# Side-chain edits at the interface of a nanobody and a Limnohabitans Hsp90 activator homologue

The surface covered by this nanobody spans a proline-rich loop, neighbouring strands and a helical face. It belongs to an Activator of Hsp90 ATPase homologue 1/2-like C-terminal domain-containing protein from an unclassified Limnohabitans. All structures and effects on binding described here come from computation, not experiment.

Target sequence: MATHPKSNVIAINRIYDAPLQAVWEAWATPEQISQWWGPRGFTLTVHDRDLRSGGHWHYTMHGPDGTDYENTTQYLDVVPMERLVYDHGGHKDRPPLFRVTVQFNELQGLTEMTMEMAFASAEIAHEMKGHIRQAGGETTWDRLGEFLVKKTTGQDIF

Starting nanobody: EVQLVESGGGLVQPGGSLRLSCAASDYTFSPLLMGWYRQAPGKGREFVAAISIVGITQYADSVKGRFTISRDNSKNTVYLQMNSLRAEDTAVYYCAADVNIFGDKYYWGQGTQVTVSS

Co-folded model of the target and the binder:
Amino acid sequence: MATHPKSNVIAINRIYDAPLQAVWEAWATPEQISQWWGPRGFTLTVHDRDLRSGGHWHYTMHGPDGTDYENTTQYLDVVPMERLVYDHGGHKDRPPLFRVTVQFNELQGLTEMTMEMAFASAEIAHEMKGHIRQAGGETTWDRLGEFLVKKTTGQDIF
Amino acid sequence: EVQLVESGGGLVQPGGSLRLSCAASDYTFSPLLMGWYRQAPGKGREFVAAISIVGITQYADSVKGRFTISRDNSKNTVYLQMNSLRAEDTAVYYCAADVNIFGDKYYWGQGTQVTVSS
Repeated sequence: MATHPKSNVIAINRIYDAPLQAVWEAWATPEQISQWWGPRGFTLTVHDRDLRSGGHWHYTMHGPDGTDYENTTQYLDVVPMERLVYDHGGHKDRPPLFRVTVQFNELQGLTEMTMEMAFASAEIAHEMKGHIRQAGGETTWDRLGEFLVKKTTGQDIF
Repeated sequence: EVQLVESGGGLVQPGGSLRLSCAASDYTFSPLLMGWYRQAPGKGREFVAAISIVGITQYADSVKGRFTISRDNSKNTVYLQMNSLRAEDTAVYYCAADVNIFGDKYYWGQGTQVTVSS
């Protein structure tokens, strides 16, 4: 009998048709991440970024309706081409909203990216999945795929 | 839109305690963040405490050890237990809630007065 994901964990798995180094660079390079980060219709302005364990990322998300959202990420673990662990939303006067673990694996010339968020209960995970869906958050990973196609082929297929 | 209603303010002597409550309504999912800010006369609004949907808390240095924030997601309600109150805690206390995963965008309550006086 196959095991099911824990109900207190939100997990995302994507396979990208791009080399591991290209996927890592899409996350690690400020000029690249600013082209795909966020749900469809959003753009961003990077204010400050220090991509290392103990570093941070401060940026503004520009919504399709013109609303601006200030955002902060705290990097807990940065292992190039292997893993990112970060807290989303935390700063001096605001606790982080959730912690994300991202892992990158080479899979026969492709890249497998896994993302996990663990919560204290299934009820909290259900609430968070609702927030992510309502925000269109999963389209972010589609945008990463589109960016990687453009980067590795030099073509805009959308 | 989220509606926030505070309660529990009042007049208390130094060293006393109060418990503030704030209920959120008109929302499909529990707020990602709920918290408290305060504003004393002639001053800007300052952070007091916040608690995320996952239960992570943060406190201003001035209230650490005296105030405790908690929430009940089944009631969409945040609480602030204020102990060992001091004159400098006198302010209007505002409930705040954030429902946006994209970043800071707060909804605010109307405020409840807390007065610490001999």

Residues are numbered sequentially along each chain, not by an antibody scheme. Each design is made from, and compared with, the parent sequence, meaning the best one up to that point.

## I56V

Binder I56, in CDR2, lies against target loop residues P95 and P96. Shortening it to valine has no appreciable predicted effect, and the parent sequence stays. V56 retains P95 but loses P96, a contact that appears dispensable in this setting.

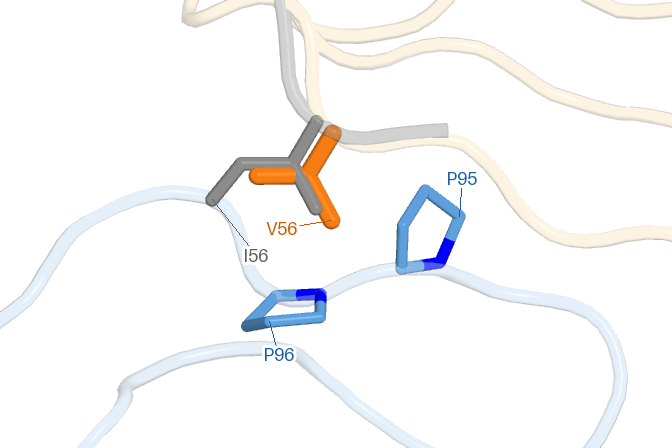
I56V beside target P95 and P96, with the old side chain in gray, the new in orange and target residues in blue. Here and below, any dashes link polar atoms that lie close in one sampled model; the text goes by what most predictions agree on, which may be fewer bonds.

## S30D

In CDR1, S30 rests on target E127 and hydrogen-bonds through its backbone to E127 and H131. The aspartate design underperforms in silico and is dropped. D30 only grazes H131 and loses those bonds, plausibly because E127 repels its carboxylate.

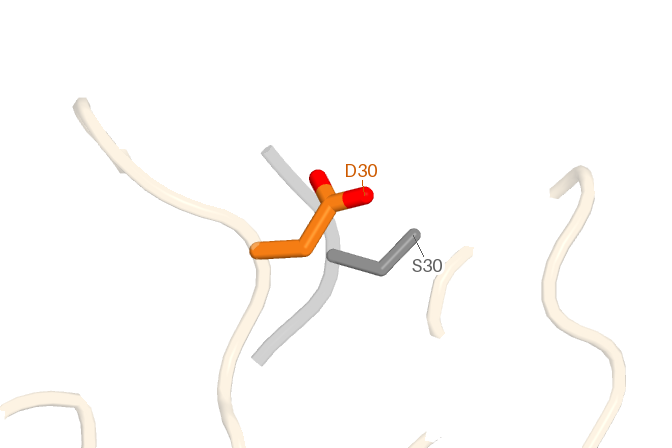
S30D, with the old binder laid onto the new pose and no target residue near enough to draw.

## L33F + D98P

L33 (CDR1) contacts target R94 and P95, while D98 (CDR3) forms a salt bridge with R94. The predicted effect is strongly negative, and neither edit is kept. No reliable binding mode emerges. The phenylalanine may crowd the target loop, or the proline may distort CDR3.

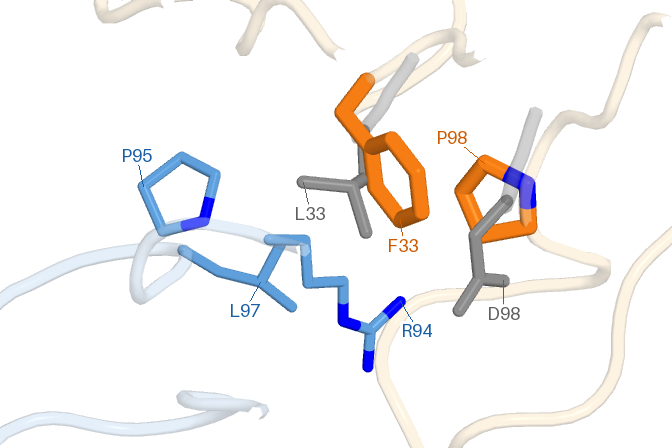
L33F + D98P near target R94, P95 and L97.

## Q58D + G103R

Q58 (CDR2) lies along target D93 to P95 and hydrogen-bonds to the backbone of H91, K92 and R94. G103 (CDR3) skims target Y69 to N71 and R94. This design is expected to be a much weaker binder and is discarded. Its placement is uncertain, but charge offers a possible explanation: aspartate would approach target D93, and arginine target R94.

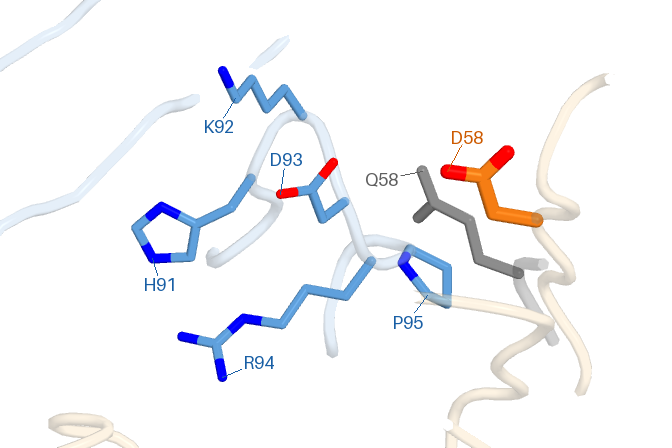
Q58D beside target residues H91 to P95.

## D98W + D104N

Both CDR3 aspartates form salt bridges with target R94. D104 also hydrogen-bonds to target H91 and pairs backbone to backbone with E70. The design underperforms in silico, leaving the parent sequence in place. W98 lies on R94 and L97, but N104 makes only glancing contacts, and binder A50, S52 and K105 lose theirs. The bulky ring or the loss of both charges may loosen the fit.

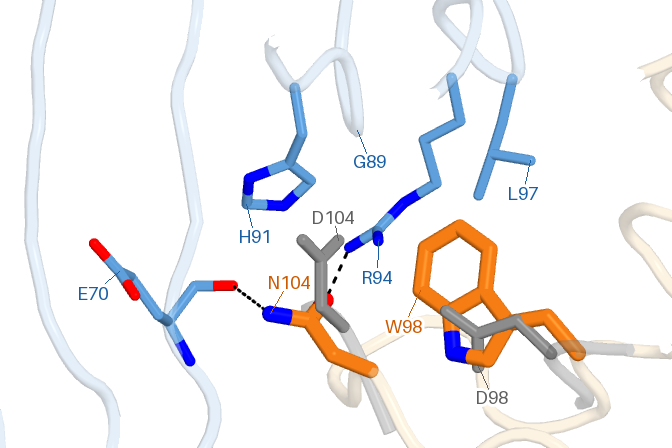
D98W + D104N among target E70, H91, R94 and L97.

## D104W

Here D104, with its links to target E70, H91 and R94, is replaced alone. The predicted effect is positive, and this design becomes the parent sequence. W104 preserves the backbone bond and spreads over E70, N71, T72, H91 and R94. Its broad ring appears to more than repay the lost salt bridge and H91 hydrogen bond.

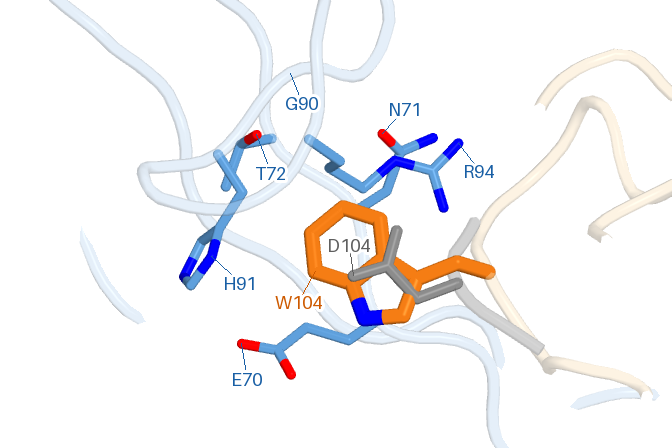
D104W with target E70, N71, T72, H91 and R94.

## L32R

L32 of CDR1 sits among target L97, M128 and H131. With arginine there, the nanobody is expected to be a far weaker binder, so leucine stays. The model finds no dependable position for the binder, probably because this largely nonpolar patch suits a long, charged side chain poorly.

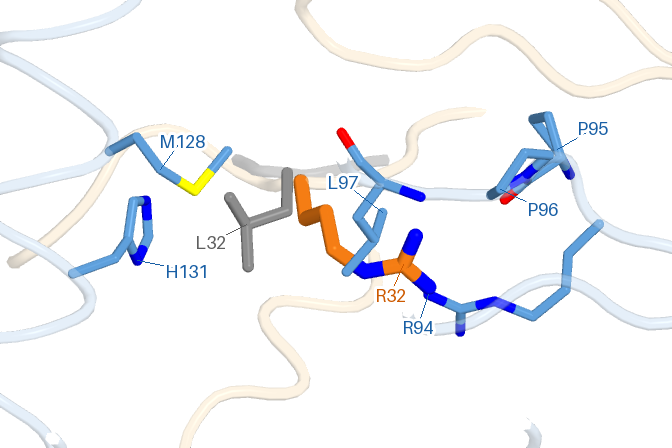
L32R laid onto the earlier design's pose, near target L97, M128 and H131.

## I53L + F102W + W104D

I53 (CDR2) touches target E127. F102 (CDR3) contacts target F42, Y69 and A135 and makes a backbone hydrogen bond to N71, while W104 covers E70 to T72, H91 and R94. The combination outperforms the parent sequence in silico and replaces it.

L53 only brushes the helix. W102 keeps the N71 bond and now lies against P39 and H88, and D104 recovers its polar contacts. Since the return to aspartate undoes a favorable edit, the gain probably comes from position 53, 102 or both.

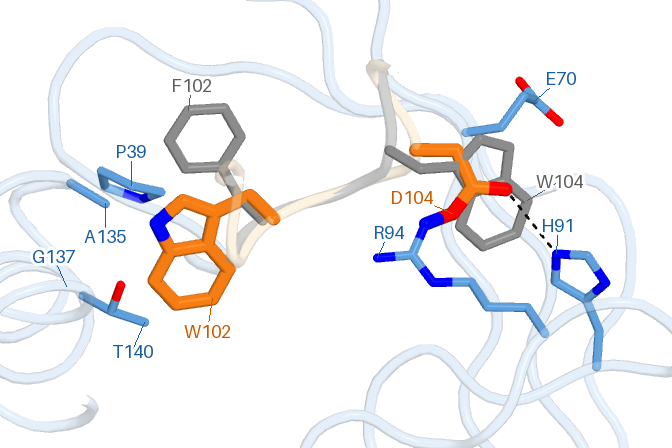
F102W + W104D with target P39, E70, H91, R94 and A135.

## L32K + D98L + D104A

These edits replace the leucine facing target L97, M128 and H131 and both aspartates paired with target R94. The design underperforms severely in silico and is set aside. No trustworthy complex is modelled. Lysine may repeat the problem inferred for arginine at position 32, although the lost salt bridges could also contribute.

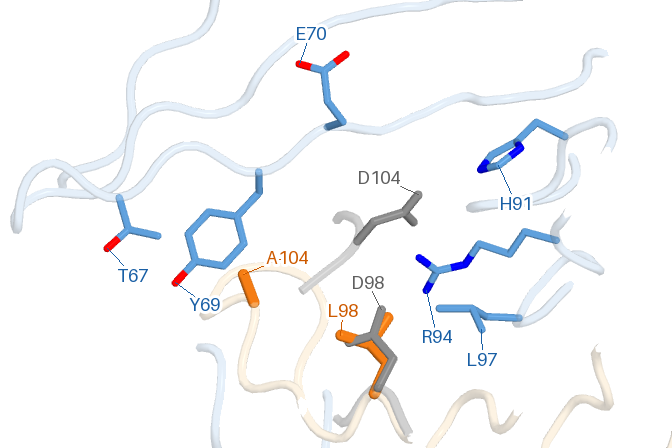
D98L + D104A laid onto the earlier design's pose, near target E70, H91, R94 and L97.

## I56V + D98A

I56 contacts target P95 and P96, and D98 pairs with target R94. Trimming both has a large negative predicted effect, and the parent sequence is retained. The binder's position is unresolved. I56V was tolerated in the starting sequence, so the cause may be D98A, the pairing or the changed background.

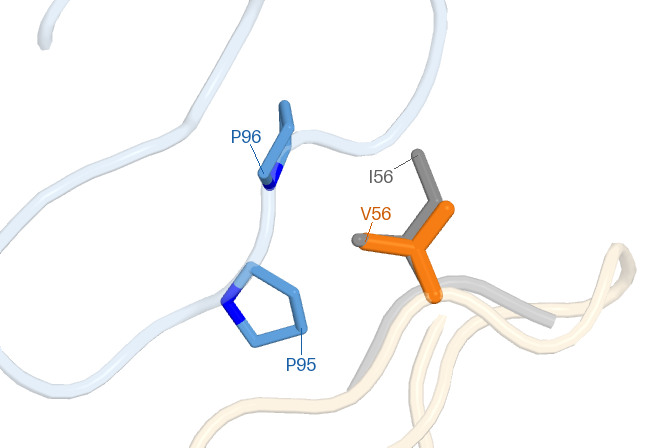
I56V laid onto the earlier design's pose, beside target P95 and P96.

## S52G + V99I + Y106R

S52 (CDR2) sits at the edge of target P95 and P96. In CDR3, V99 makes a backbone hydrogen bond to target H131, and Y106 lightly touches target R94. A much weaker binder is expected, and the edits are abandoned. Without a credible docked structure the cause is unclear, though glycine could slacken CDR2 and arginine could repel R94.

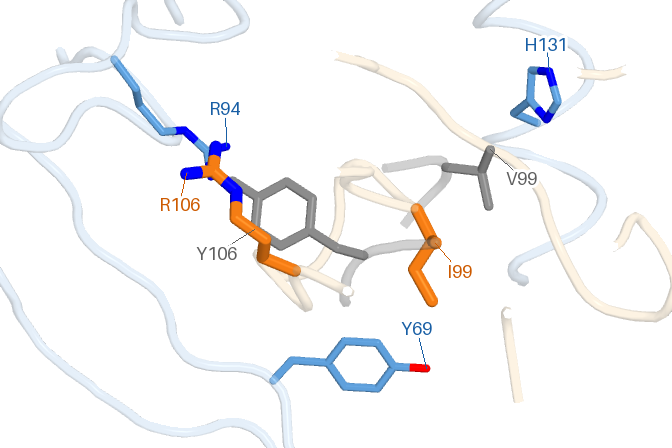
V99I + Y106R near target Y69, R94 and H131.

## D98A

This edit alone removes the side chain through which D98 pairs with target R94. The design performs about as well in silico as the parent sequence, which stays. A98 has no stable target contact and binder D104 loses its H91 bond, while binder L53 gains contact with M128 and I101 a backbone bond to N71. This salt bridge thus seems expendable, and its loss alone does not explain I56V + D98A.

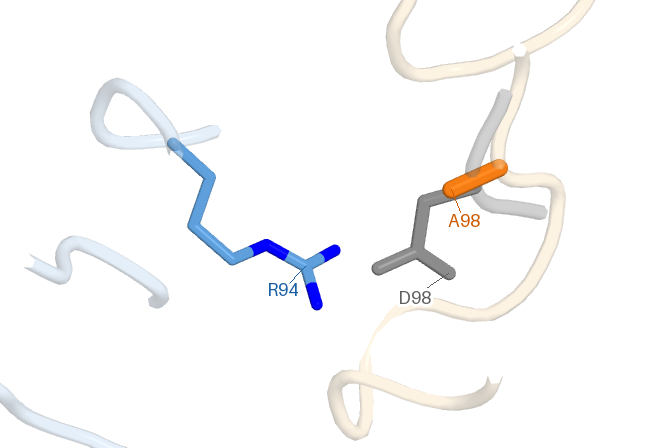
D98A beside target R94.

## F29I + W102Y

F29 (CDR1) spans target helix residues E127, G130, H131 and Q134, and W102 lies on target P39 and H88. The predicted effect is negative, so both aromatic residues stay. I29 reaches only H131. Y102 keeps P39 and the N71 backbone bond but exchanges H88 for M61 and A135. Reduced helix coverage, the smaller ring at 102 or both could be responsible.

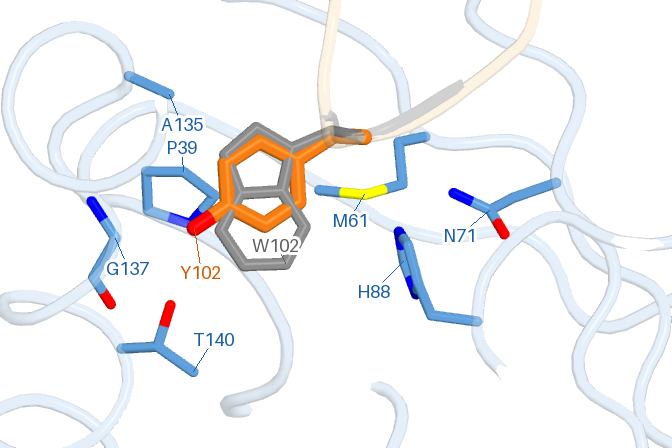
W102Y among target P39, M61, N71, H88 and A135.

## L53Y

L53 makes only faint contact with target I124, E127 and M128. The tyrosine design underperforms by a wide margin in silico and is not kept. Yet Y53 settles against I124 and E127 and hydrogen-bonds to E127. These contacts do not explain the result; the ring may simply be too bulky here.

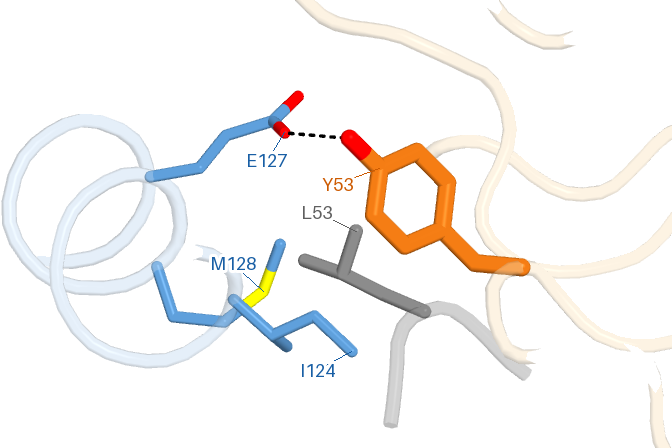
L53Y facing target I124, E127 and M128.

## L53I + W102Y

L53 borders the target helix, while W102 contacts target P39 and H88. This design is expected to be a far weaker binder, and the parent sequence stands. I53 remains peripheral. Y102 touches P39, F42, M61, Y69 and A135 and adds hydrogen bonds to the backbone of A135 and G137, but lacks the H88 contact. Both tyrosine designs at 102 fall behind, suggesting a preference for tryptophan, though neither isolates the edit.

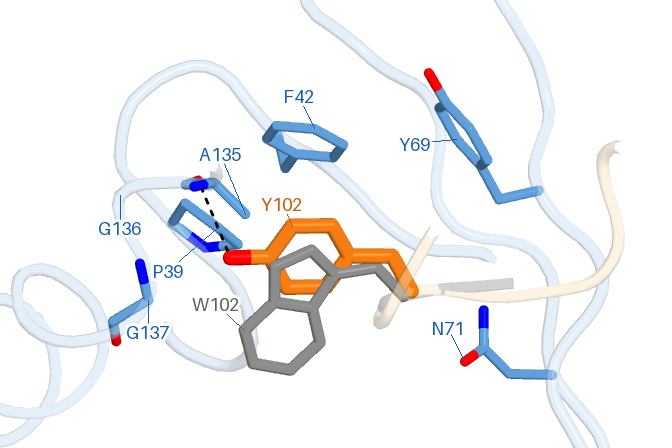
W102Y with target P39, F42, Y69, N71, A135 and G137.

## Q58K + D104E

Q58 hydrogen-bonds to the backbone of target H91 and K92 and lies along D93 to P95. D104 bonds to target E70 and H91 and forms a salt bridge with R94. The predicted effect is positive, and both edits are carried forward.

K58 gives up its predecessor's hydrogen bonds but still contacts R94 and P95. E104 keeps the E70 and H91 bonds and rests on R94 without a salt bridge. Binder S52 now meets P95, and Y106 hydrogen-bonds to R94. The longer side chains may seat the target loop better, but their contributions cannot be separated.

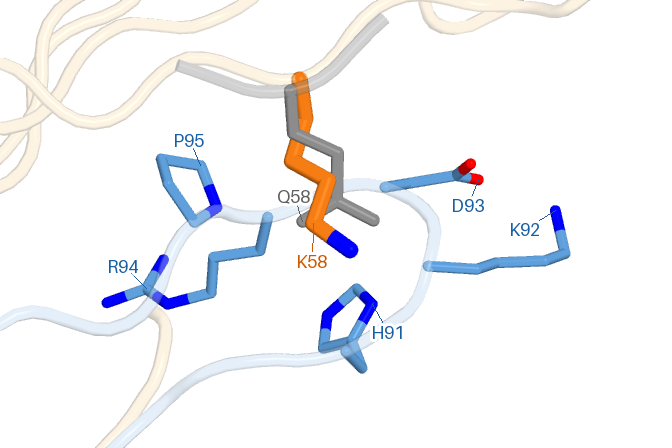
Q58K beside target residues H91 to P95.

## The resulting nanobody

The best design differs from the start by I53L + Q58K + F102W + D104E. It is expected to be a much stronger binder, and its interface is modelled with confidence.

Final sequence: EVQLVESGGGLVQPGGSLRLSCAASDYTFSPLLMGWYRQAPGKGREFVAAISLVGITKYADSVKGRFTISRDNSKNTVYLQMNSLRAEDTAVYYCAADVNIWGEKYYWGQGTQVTVSS

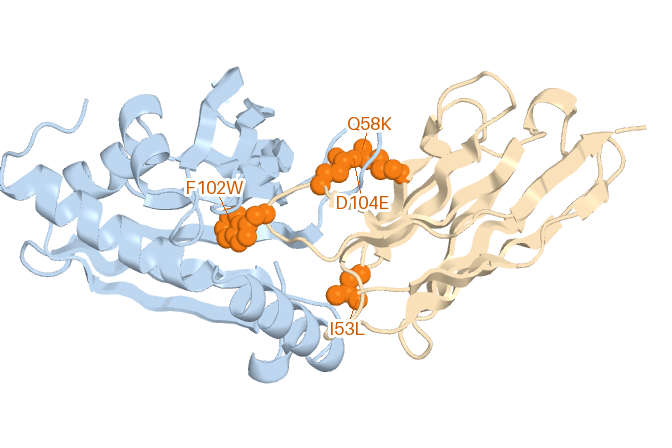
The final complex, with the target in pale blue, the binder in pale orange and side chains that differ from the start as orange spheres.

## What the predictions favor

Against the target helix, the predictions favor nonpolar L32 beside target L97 and M128, and are consistent with aromatic F29 and small, neutral S30. The target loop from R94 to P96 is held by binder L33, A50, I56 and K58, largely through nonpolar contact.

CDR3 supplies backbone hydrogen bonds from positions 99, 101, 102 and 104 to target H131, H88, N71 and E70, respectively. The best design places tryptophan at 102, against target P39 and H88. Position 104 accepts tryptophan, aspartate or glutamate, each preserving the E70 bond. Either salt bridge to target R94 can be given up individually, although designs removing both fare poorly.

The predictions argue against positive charge at 32, aspartate at 30 and tyrosine at 53. With less certainty, they disfavor tyrosine at 102 and trimming 56 and 98 together. As L53Y shows, added contacts do not by themselves improve predicted binding.